Engineer: The target is a metal-binding protein from Bacillota.

Target sequence: MERLMTLARENGFTRWGAANLSAFQPLASVRAMCAADRCGQYGKNWACPPACGSLTQAAAAIARCRRGLLVQTTGPLAHPLDYPAMESLARQHKKSFQGFARQARLLHPGCLALTAGACTLCARCTCPTRPCRYPSKRLTSMEAYGLWVSDICQKSGLPYNYGPQTLTYTSCVLIAEE

Starting binder: DNEKLLKEIEEVAEEIKELLQNSPVFHGIPFKELYKLYRKYKKKGDLKELAKELKKFLEKIKKQ

A model of the two together, with the target as the first chain:
Amino acid sequence: MERLMTLARENGFTRWGAANLSAFQPLASVRAMCAADRCGQYGKNWACPPACGSLTQAAAAIARCRRGLLVQTTGPLAHPLDYPAMESLARQHKKSFQGFARQARLLHPGCLALTAGACTLCARCTCPTRPCRYPSKRLTSMEAYGLWVSDICQKSGLPYNYGPQTLTYTSCVLIAEE
Amino acid sequence: DNEKLLKEIEEVAEEIKELLQNSPVFHGIPFKELYKLYRKYKKKGDLKELAKELKKFLEKIKKQ
């Protein structure tokens, strides 16, 4: 755990905390919201449902883990509807997590790395018609695993909302060992 | 007056942000739609209509 916390700091996350694995329950209600396809990525992204696997598979992957670290990127907004700042912050978080997940996998080869949002490695995902171009780099999100991120943060003792005119993105790494 | 209206707009917008952030599936599309609305009425200079449209959006998401 201390090595993962060092990696989180080095990759530029704003804050991190121990994950409460009892809160990591895949929810059919969360998966159903993905199926409503409001983001436009359902069935069109290898890291999104249905291609990312079933909730039963997600639960099995989580059950092999014993500990985890939540990692957050928090930043200011010029006003509550500052979409350009939100996009910039999302890109920052994605970049930080890509580096963090790579290093975490070297440290713990069996770890489960769950990012935020759909995979953005390609301008146009090859899903479903052609194989993924970067299968070793592709990361599935906590939301795609049916996880309710704000609820998990709360149950892990980590804030999800850091006050007015801020936005936070949260991701995690779960490990099989101590 | 405009100061009271700006404060009302900020309060409604912050409530919208909080509700969307707490959604099980948080994503940027609702914020993109809201940003377009914000820019439209800011360009017009019509703060009363902006406040009205934000309150309408807030009631819509409370029903979900």
């Amino acid at each position: 755990m201390e090595r993962l916390m060092t990696l989180a700091r080095e990759n530029g996350f704003t804050r991190w905390g121990a994950a409460n694995l009892s809160a990591f329950q895949p929810l059919a209600s969360v998966r159903a919201m993905c199926a409503a396809d409001r983001c436009g990525q359902y069935g069109k992204n290898w890291a999104c449902p249905p291609a990312c696997g079933s909730l039963t598979q997600a639960a099995a992957a989580i059950a092999r883990c014993r500990r985890g670290l939540l990692v957050q990127t928090t930043g200011p907004l010029a006003h509550p509807l500052d979409y350009p700042a939100m996009e910039s912050l999302a890109r920052q978080h994605k970049k930080s997590f890509q580096g963090f997940a790579r290093q975490a996998r070297l440290l713990h080869p069996g770890c489960l790395a769950l990012t935020a949002g759909a995979c953005t490695l390609c301008a146009r995902c090859t899903c479903p018609t052609r194989p993924c171009r970067y299968p070793s780099k592709r990361l599935t999100s906590m939301e795609a695993y049916g996880l309710w991120v704000s609820d998990i943060c709360q149950k892990s003792g980590l804030p999800y909302n850091y006050g007015p005119q801020t936005l936070t993105y949260t991701s995690c790494v779960l490990i099989a060992e101590e | 007056d405009n100061e009271k209206l700006l404060k009302e707009i900020e309060e409604v917008a912050e409530e919208i942000k909080e509700l969307l952030q707490n959604s099980p599936v948080f994503h940027g599309i609702p914020f993109k739609e809201l940003y377009k609305l914000y820019r439209k009425y800011k360009k017009k200079g019509d703060l009363k209509e902006l406040a009205k449209e934000l309150k309408k959006f807030l009631e819509k998401i409370k029903k979900q």

All structures and binding effects here are computed predictions, untested by experiment.

The first trial is K17R. In helix 1, binder Lys17 rests against target Leu77 and hydrogen-bonds to the Thr166 backbone. May I ask whether this is bad news for binding?

Analyst: Neither good nor bad, by prediction, so lysine stays. Arginine keeps those contacts, reaches target Pro80, and adds hydrogen bonds to Asn161 and the Gly163 backbone, without evident benefit.

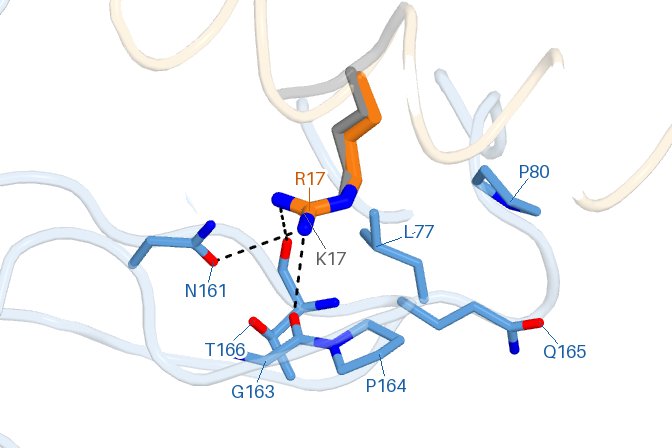
K17R, with the old side chain gray, the new one orange, and target residues including Leu77, Asn161 and Thr166 blue. Dashes in these pictures mark polar contacts in a single prediction; the text follows the consensus of the predictions, so the two can differ.

Engineer: Binder Gln21, in helix 1, lies against target Tyr160 and Leu167. Would Q21W hurt the binder's grip?

Analyst: No, it is predicted to improve it, and becomes the baseline. Tryptophan keeps both partners, adds target Tyr169, and hydrogen-bonds to Tyr160 and the Thr168 backbone. Its broad ring probably covers this aromatic, hydrophobic patch better, though contacts also shift elsewhere.

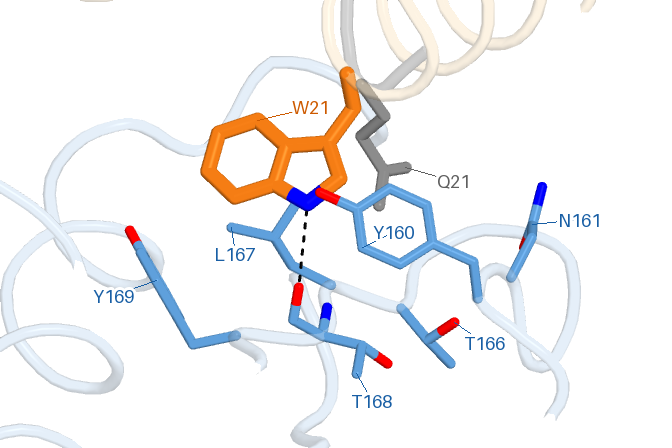
Q21W beside target Tyr160, Leu167, Thr168 and Tyr169.

Engineer: Binder loop residue Ser23 grazes target Trp148, while Tyr35 in binder helix 2 contacts target His79, Asp82, Tyr83 and Pro84. Good or bad for binding: S23A/Y35T?

Analyst: Very bad, the predictions say. Ala23 brushes target Met33, and Thr35 trades the ring's packing for hydrogen bonds to the target backbone at Leu81 and Tyr83. Losing that broad contact is a plausible cause, but neither mutation is isolated.

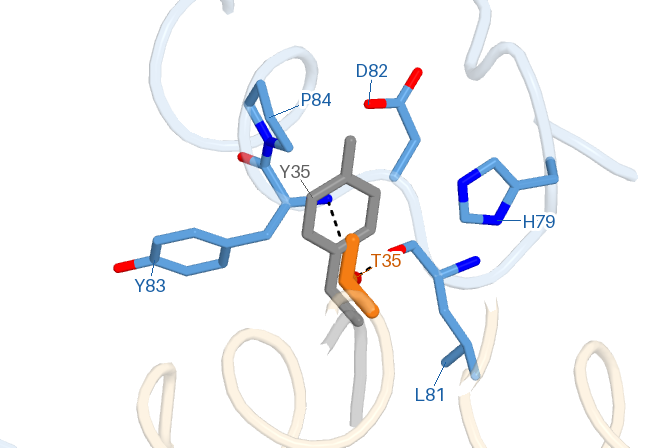
Y35T with target His79, Leu81, Tyr83 and Pro84.

Engineer: Binder Leu34, in helix 2, sits against target Leu81. L34F: good idea or bad idea?

Analyst: Bad idea; predicted binding drops. Phenylalanine hardly reaches that leucine, and binder Tyr35 loses target His79. The bulkier ring may fit poorly and unsettle its neighbor.

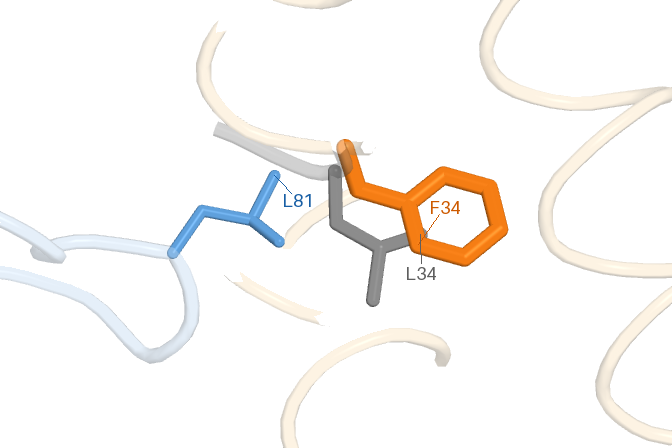
L34F beside target Leu81.

Engineer: Binder Lys17 now contacts target Leu77, Pro80 and Met86 and bonds to the Thr166 backbone. Binder Tyr38, in helix 2, leans on target His79. Is K17E/Y38R bad news?

Analyst: Yes, predicted binding is far worse. No reliable bound arrangement emerges, so there are no new contacts to interpret. Glutamate cannot replace lysine as a donor to a backbone carbonyl, which might matter, but this trial cannot separate the mutations.

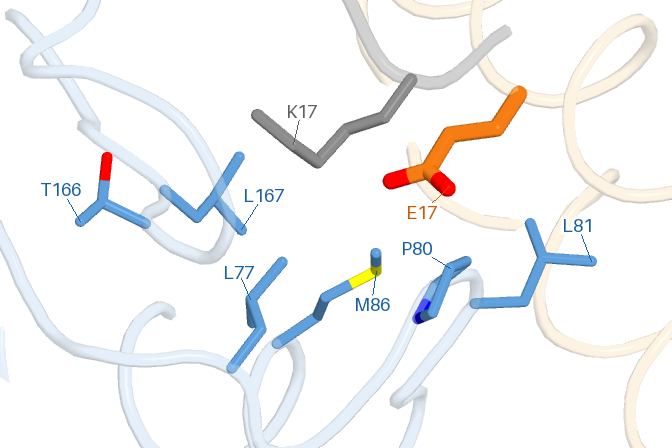
K17E with target Leu77, Pro80, Met86 and Thr166.

Engineer: Binder Gly28, early in helix 2, skims target Arg38 and Cys39. Would G28A hurt the grip?

Analyst: Yes, it is expected to weaken it. Alanine grazes target Tyr83 instead, and binder Tyr35 loses target Asp82. Glycine may allow a backbone shape that positions the helix, though the contacts explain little.

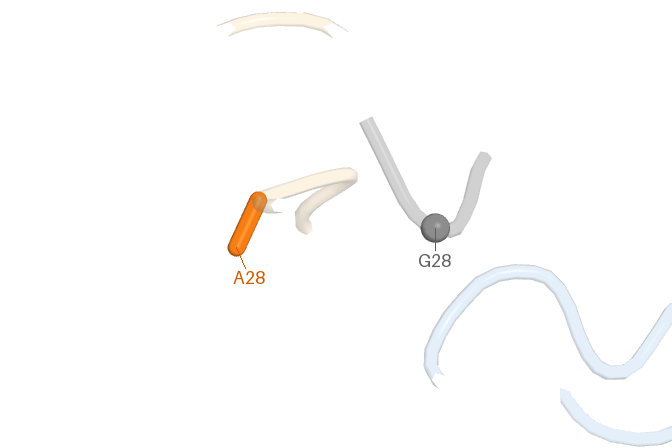
G28A, with the old binder laid onto the new pose and no target residue close enough to draw.

Engineer: Binder Ile29, in helix 2, has no consistent partner, and binder Tyr38 still meets target His79. Good or bad: I29Q/Y38R?

Analyst: Good, by prediction, and both join the baseline. Gln29 brushes the target's Arg38, while the binder's new Arg38 both touches and hydrogen-bonds to target His79. That bond could help, as could a polar residue at 29. Since arginine is tolerated here, K17E looks the likelier cause of the earlier loss.

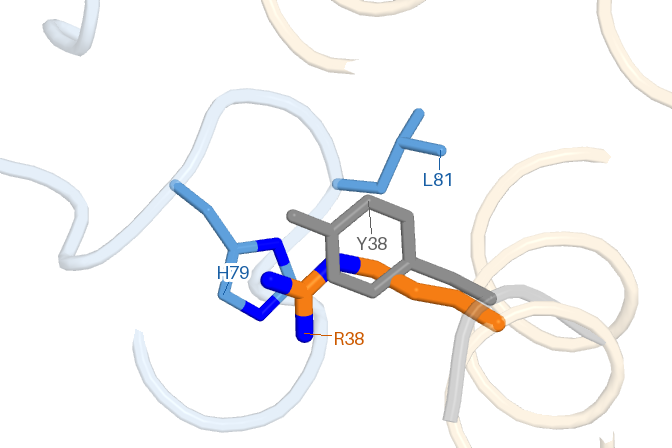
Y38R beside target His79 and Leu81.

Engineer: Binder Lys32, in helix 2, lies along target Tyr83. K32W: good idea or bad?

Analyst: Neither, really. Modeled binding holds steady, and lysine stays. Tryptophan meets the same tyrosine, suggesting that lysine's hydrocarbon stem already supplies enough contact.

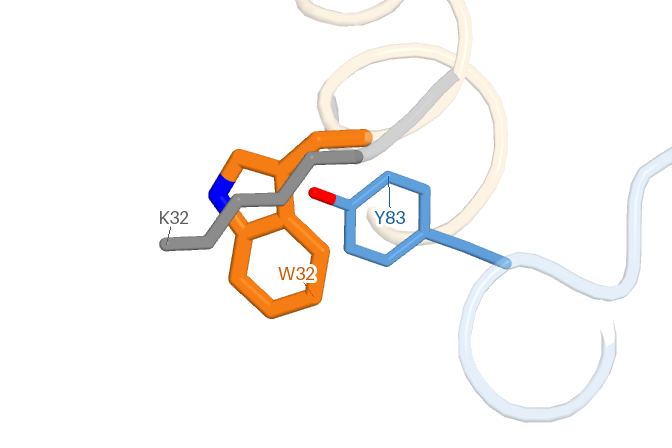
K32W beside target Tyr83.

Engineer: Binder Glu18, in helix 1, touches and hydrogen-bonds to target Asn161. May I ask whether E18V is bad news?

Analyst: No, it's good news for predicted binding, and Val18 enters the baseline. Valine scarcely touches Asn161, but binder Asn22 now bonds to that residue and contacts target Ser150. Binder Lys17 also shifts from target Leu77 to Leu167. The benefit may be indirect, with a shorter, uncharged side chain letting its neighbors settle.

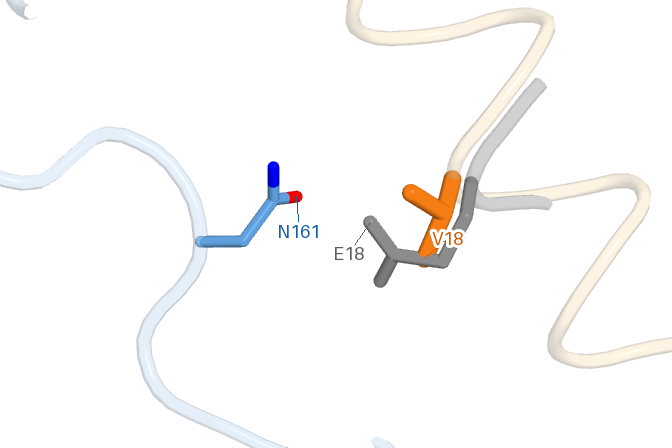
E18V beside target Asn161.

Engineer: Binder Arg39, in helix 2, makes no lasting target contact. Would R39E hurt the grip?

Analyst: No, predicted binding holds steady, and the baseline stands. Glutamate finds no partner either, which probably explains why reversing the charge matters little, although binder Tyr35 loses target Asp82.

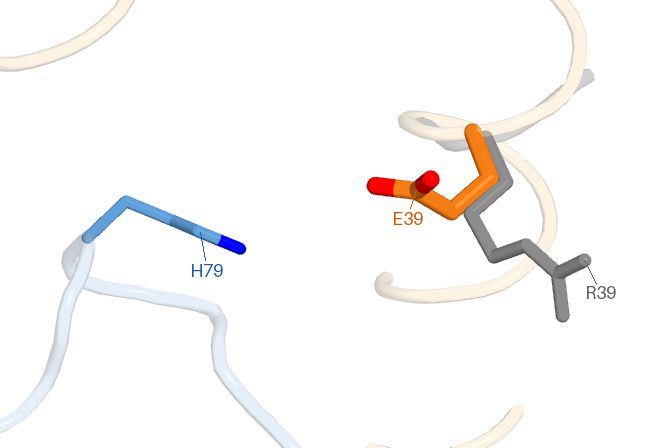
R39E with target His79.

Engineer: Binder Glu53, in helix 3, also lacks a regular target partner. Good or bad: E53F?

Analyst: Neither, by prediction, so it is not kept. The ring stays unengaged. Binder Val18 gains contact with target Asn161, and binder Arg38 with target Leu81, to no clear effect.

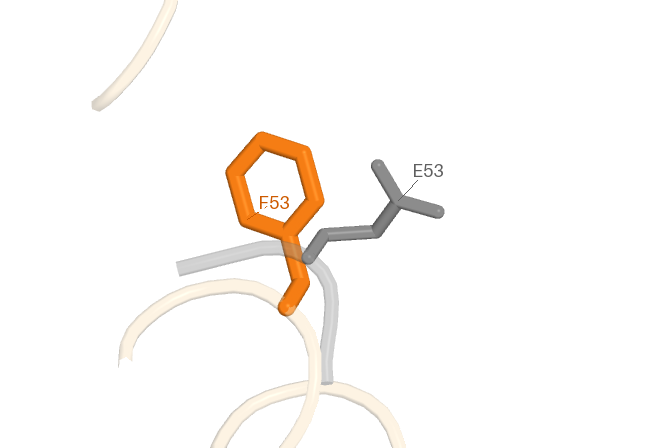
E53F, with no target residue near enough to draw.

Engineer: Binder Glu10, in helix 1, hydrogen-bonds to target Gln165, and binder Arg38 to target His79. E10D/R38T: good idea or bad?

Analyst: Neither, really. Computed binding is about level, and the baseline stays. Both bonds disappear: Asp10 only skims target His79, Pro80 and Gln165, and Thr38 grazes target Leu81. The bonds seem dispensable, though binder Lys17 gaining target Met86 could compensate.

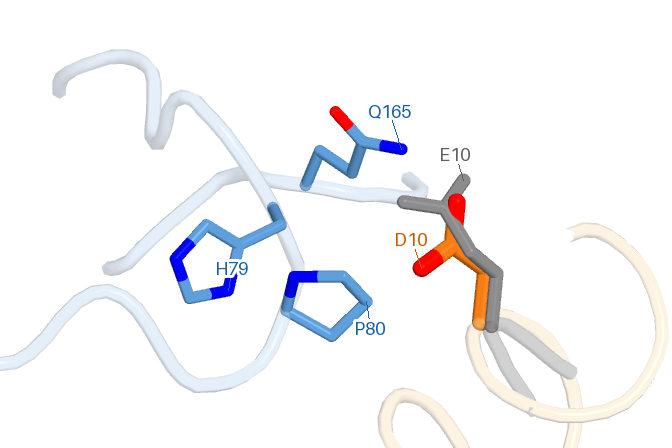
E10D with target His79, Pro80 and Gln165.

Engineer: Binder Ser23 grazes target Trp148, and Phe31 in binder helix 2 nestles among target Leu81, Tyr83 and Met86. Is S23T/F31S bad news?

Analyst: Yes, very bad news for predicted binding. Thr23 meets target Met33, but Ser31 retains only target Tyr83, and several hydrogen bonds elsewhere disappear. Serine probably leaves a hydrophobic patch uncovered. Still, both trials that replace Ser23 fare badly, so that position may share the blame.

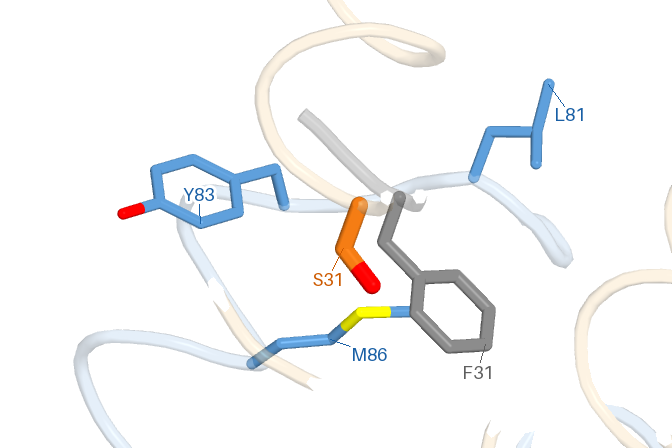
F31S with target Leu81, Tyr83 and Met86.

Engineer: Binder Tyr35 spans target His79, Asp82, Tyr83 and Pro84. Would Y35F hurt the grip?

Analyst: No, binding is expected to hold steady, and tyrosine stays. Phenylalanine keeps the same partners. Alongside the trial containing Y35T, this suggests the ring matters more than its hydroxyl.

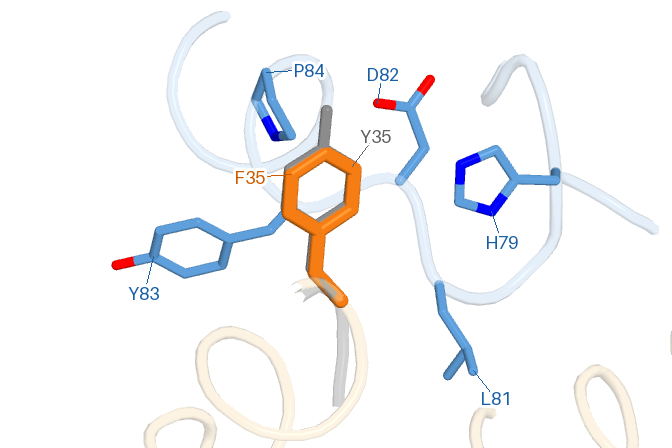
Y35F with target His79, Asp82, Tyr83 and Pro84.

Engineer: In binder helix 1, Glu10 bonds to target Gln165, and Ala13 sits against target Pro80 and Leu81. Binder loop residue Phe26 brushes target Met33 and Arg38. Good or bad: E10D/A13G/F26P?

Analyst: Good, the predictions say, and all three enter the baseline. Asp10 rests on target Pro80, Gly13 only skims target Pro80 and Leu81, and Pro26 grazes target Glu143 and Tyr160. Binder Lys17 gains target Met86, and binder Pro24 gains target Val30. Proline may stiffen the loop while smaller side chains let the helix reseat, but no single mutation can take the credit.

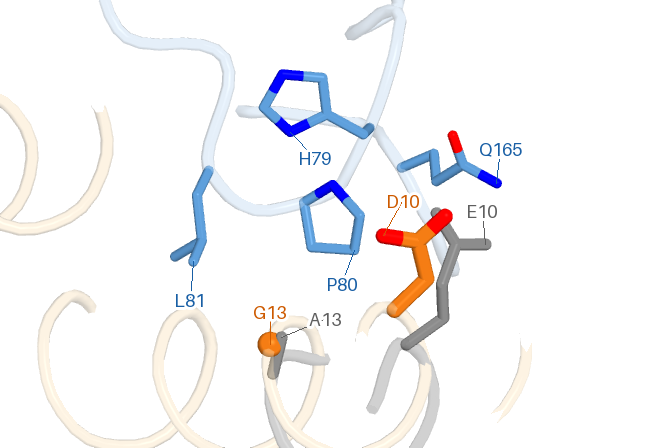
E10D/A13G with target His79, Pro80, Leu81 and Gln165.

Engineer: Binder Ala51 and Lys62, in helix 3, have no stable target contacts. A51I/K62R: good idea or bad?

Analyst: Neither, really. Predicted binding holds, and the baseline is unchanged. The replacements also stay unengaged, presumably lying outside the interface.

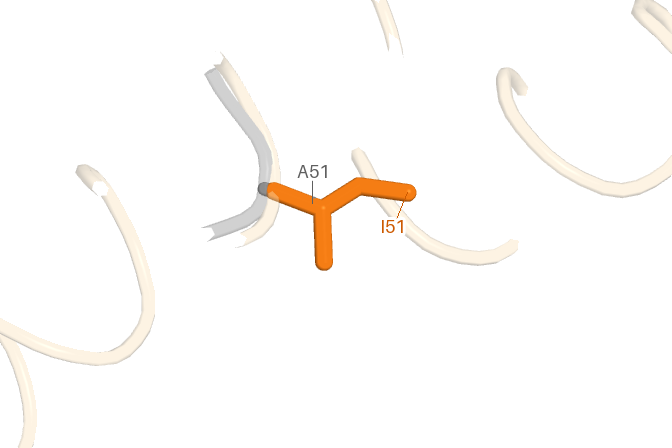
A51I, with no target residue close enough to show.

Engineer: Binder Lys44 in helix 2, and Ala51 and Lys52 in helix 3, likewise lack target partners. May I ask whether K44E/A51I/K52E is bad news?

Analyst: No, neither good nor bad by prediction, so none is kept. The new residues make no lasting target contact, and charge at these sites seems to matter little.

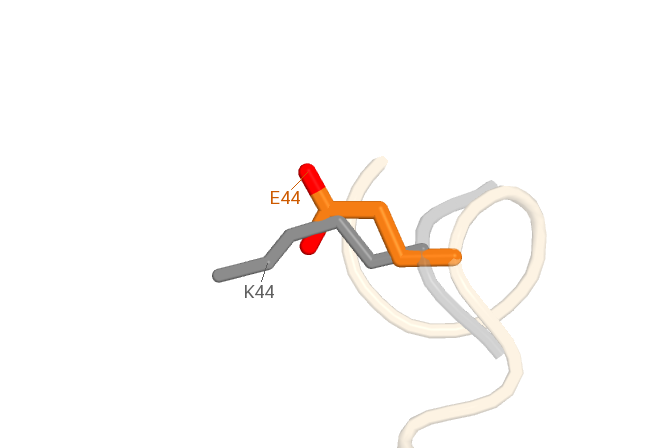
K44E, with no target residue within drawing range.

Engineer: Which design is best overall?

Analyst: The one carrying E10D/A13G/E18V/Q21W/F26P/I29Q/Y38R. It is predicted to bind far better than the start, with a confidently modeled interface.

Final binder: DNEKLLKEIDEVGEEIKVLLWNSPVPHGQPFKELYKLRRKYKKKGDLKELAKELKKFLEKIKKQ

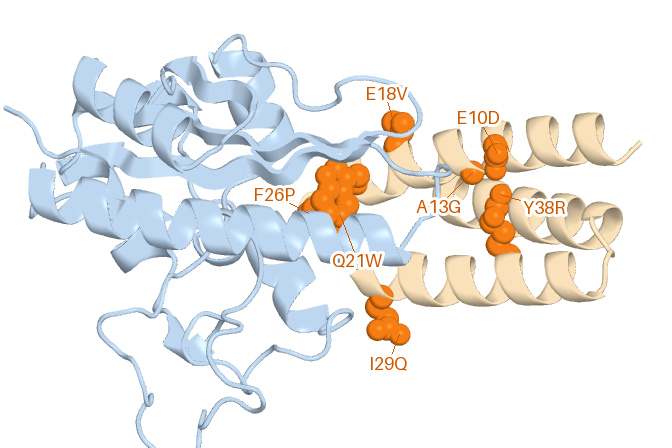
The final complex, with the target pale blue, the binder pale orange, and side chains that differ from the start as orange spheres.

Engineer: What does this target want from a binder?

Analyst: The predictions favor aromatic side chains on two patches. Binder Trp21, the clearest gain in direct contact, covers target Tyr160, Leu167 and Tyr169. On the target stretch from His79 to Met86, they favor binder Phe31, leucine at 34, and tyrosine or phenylalanine at 35.

Around these, they favor lysine or arginine at binder position 17 to bond with the target's Thr166 backbone, valine over glutamate at 18, and glycine at 28. Binder Glu14 bonds to the target's Gln165 backbone, and binder Pro24 and Val25 cover the hydrophobic surface around target Met33, though those positions are never varied.

The predictions argue against phenylalanine at 34 and alanine at 28. Less certainly, because the evidence comes from paired mutations, they argue against an acid at 17, small polar residues at 31 or 35, and replacing Ser23. Extra hydrogen bonds do not reliably help, and mutations away from the interface make little predicted difference.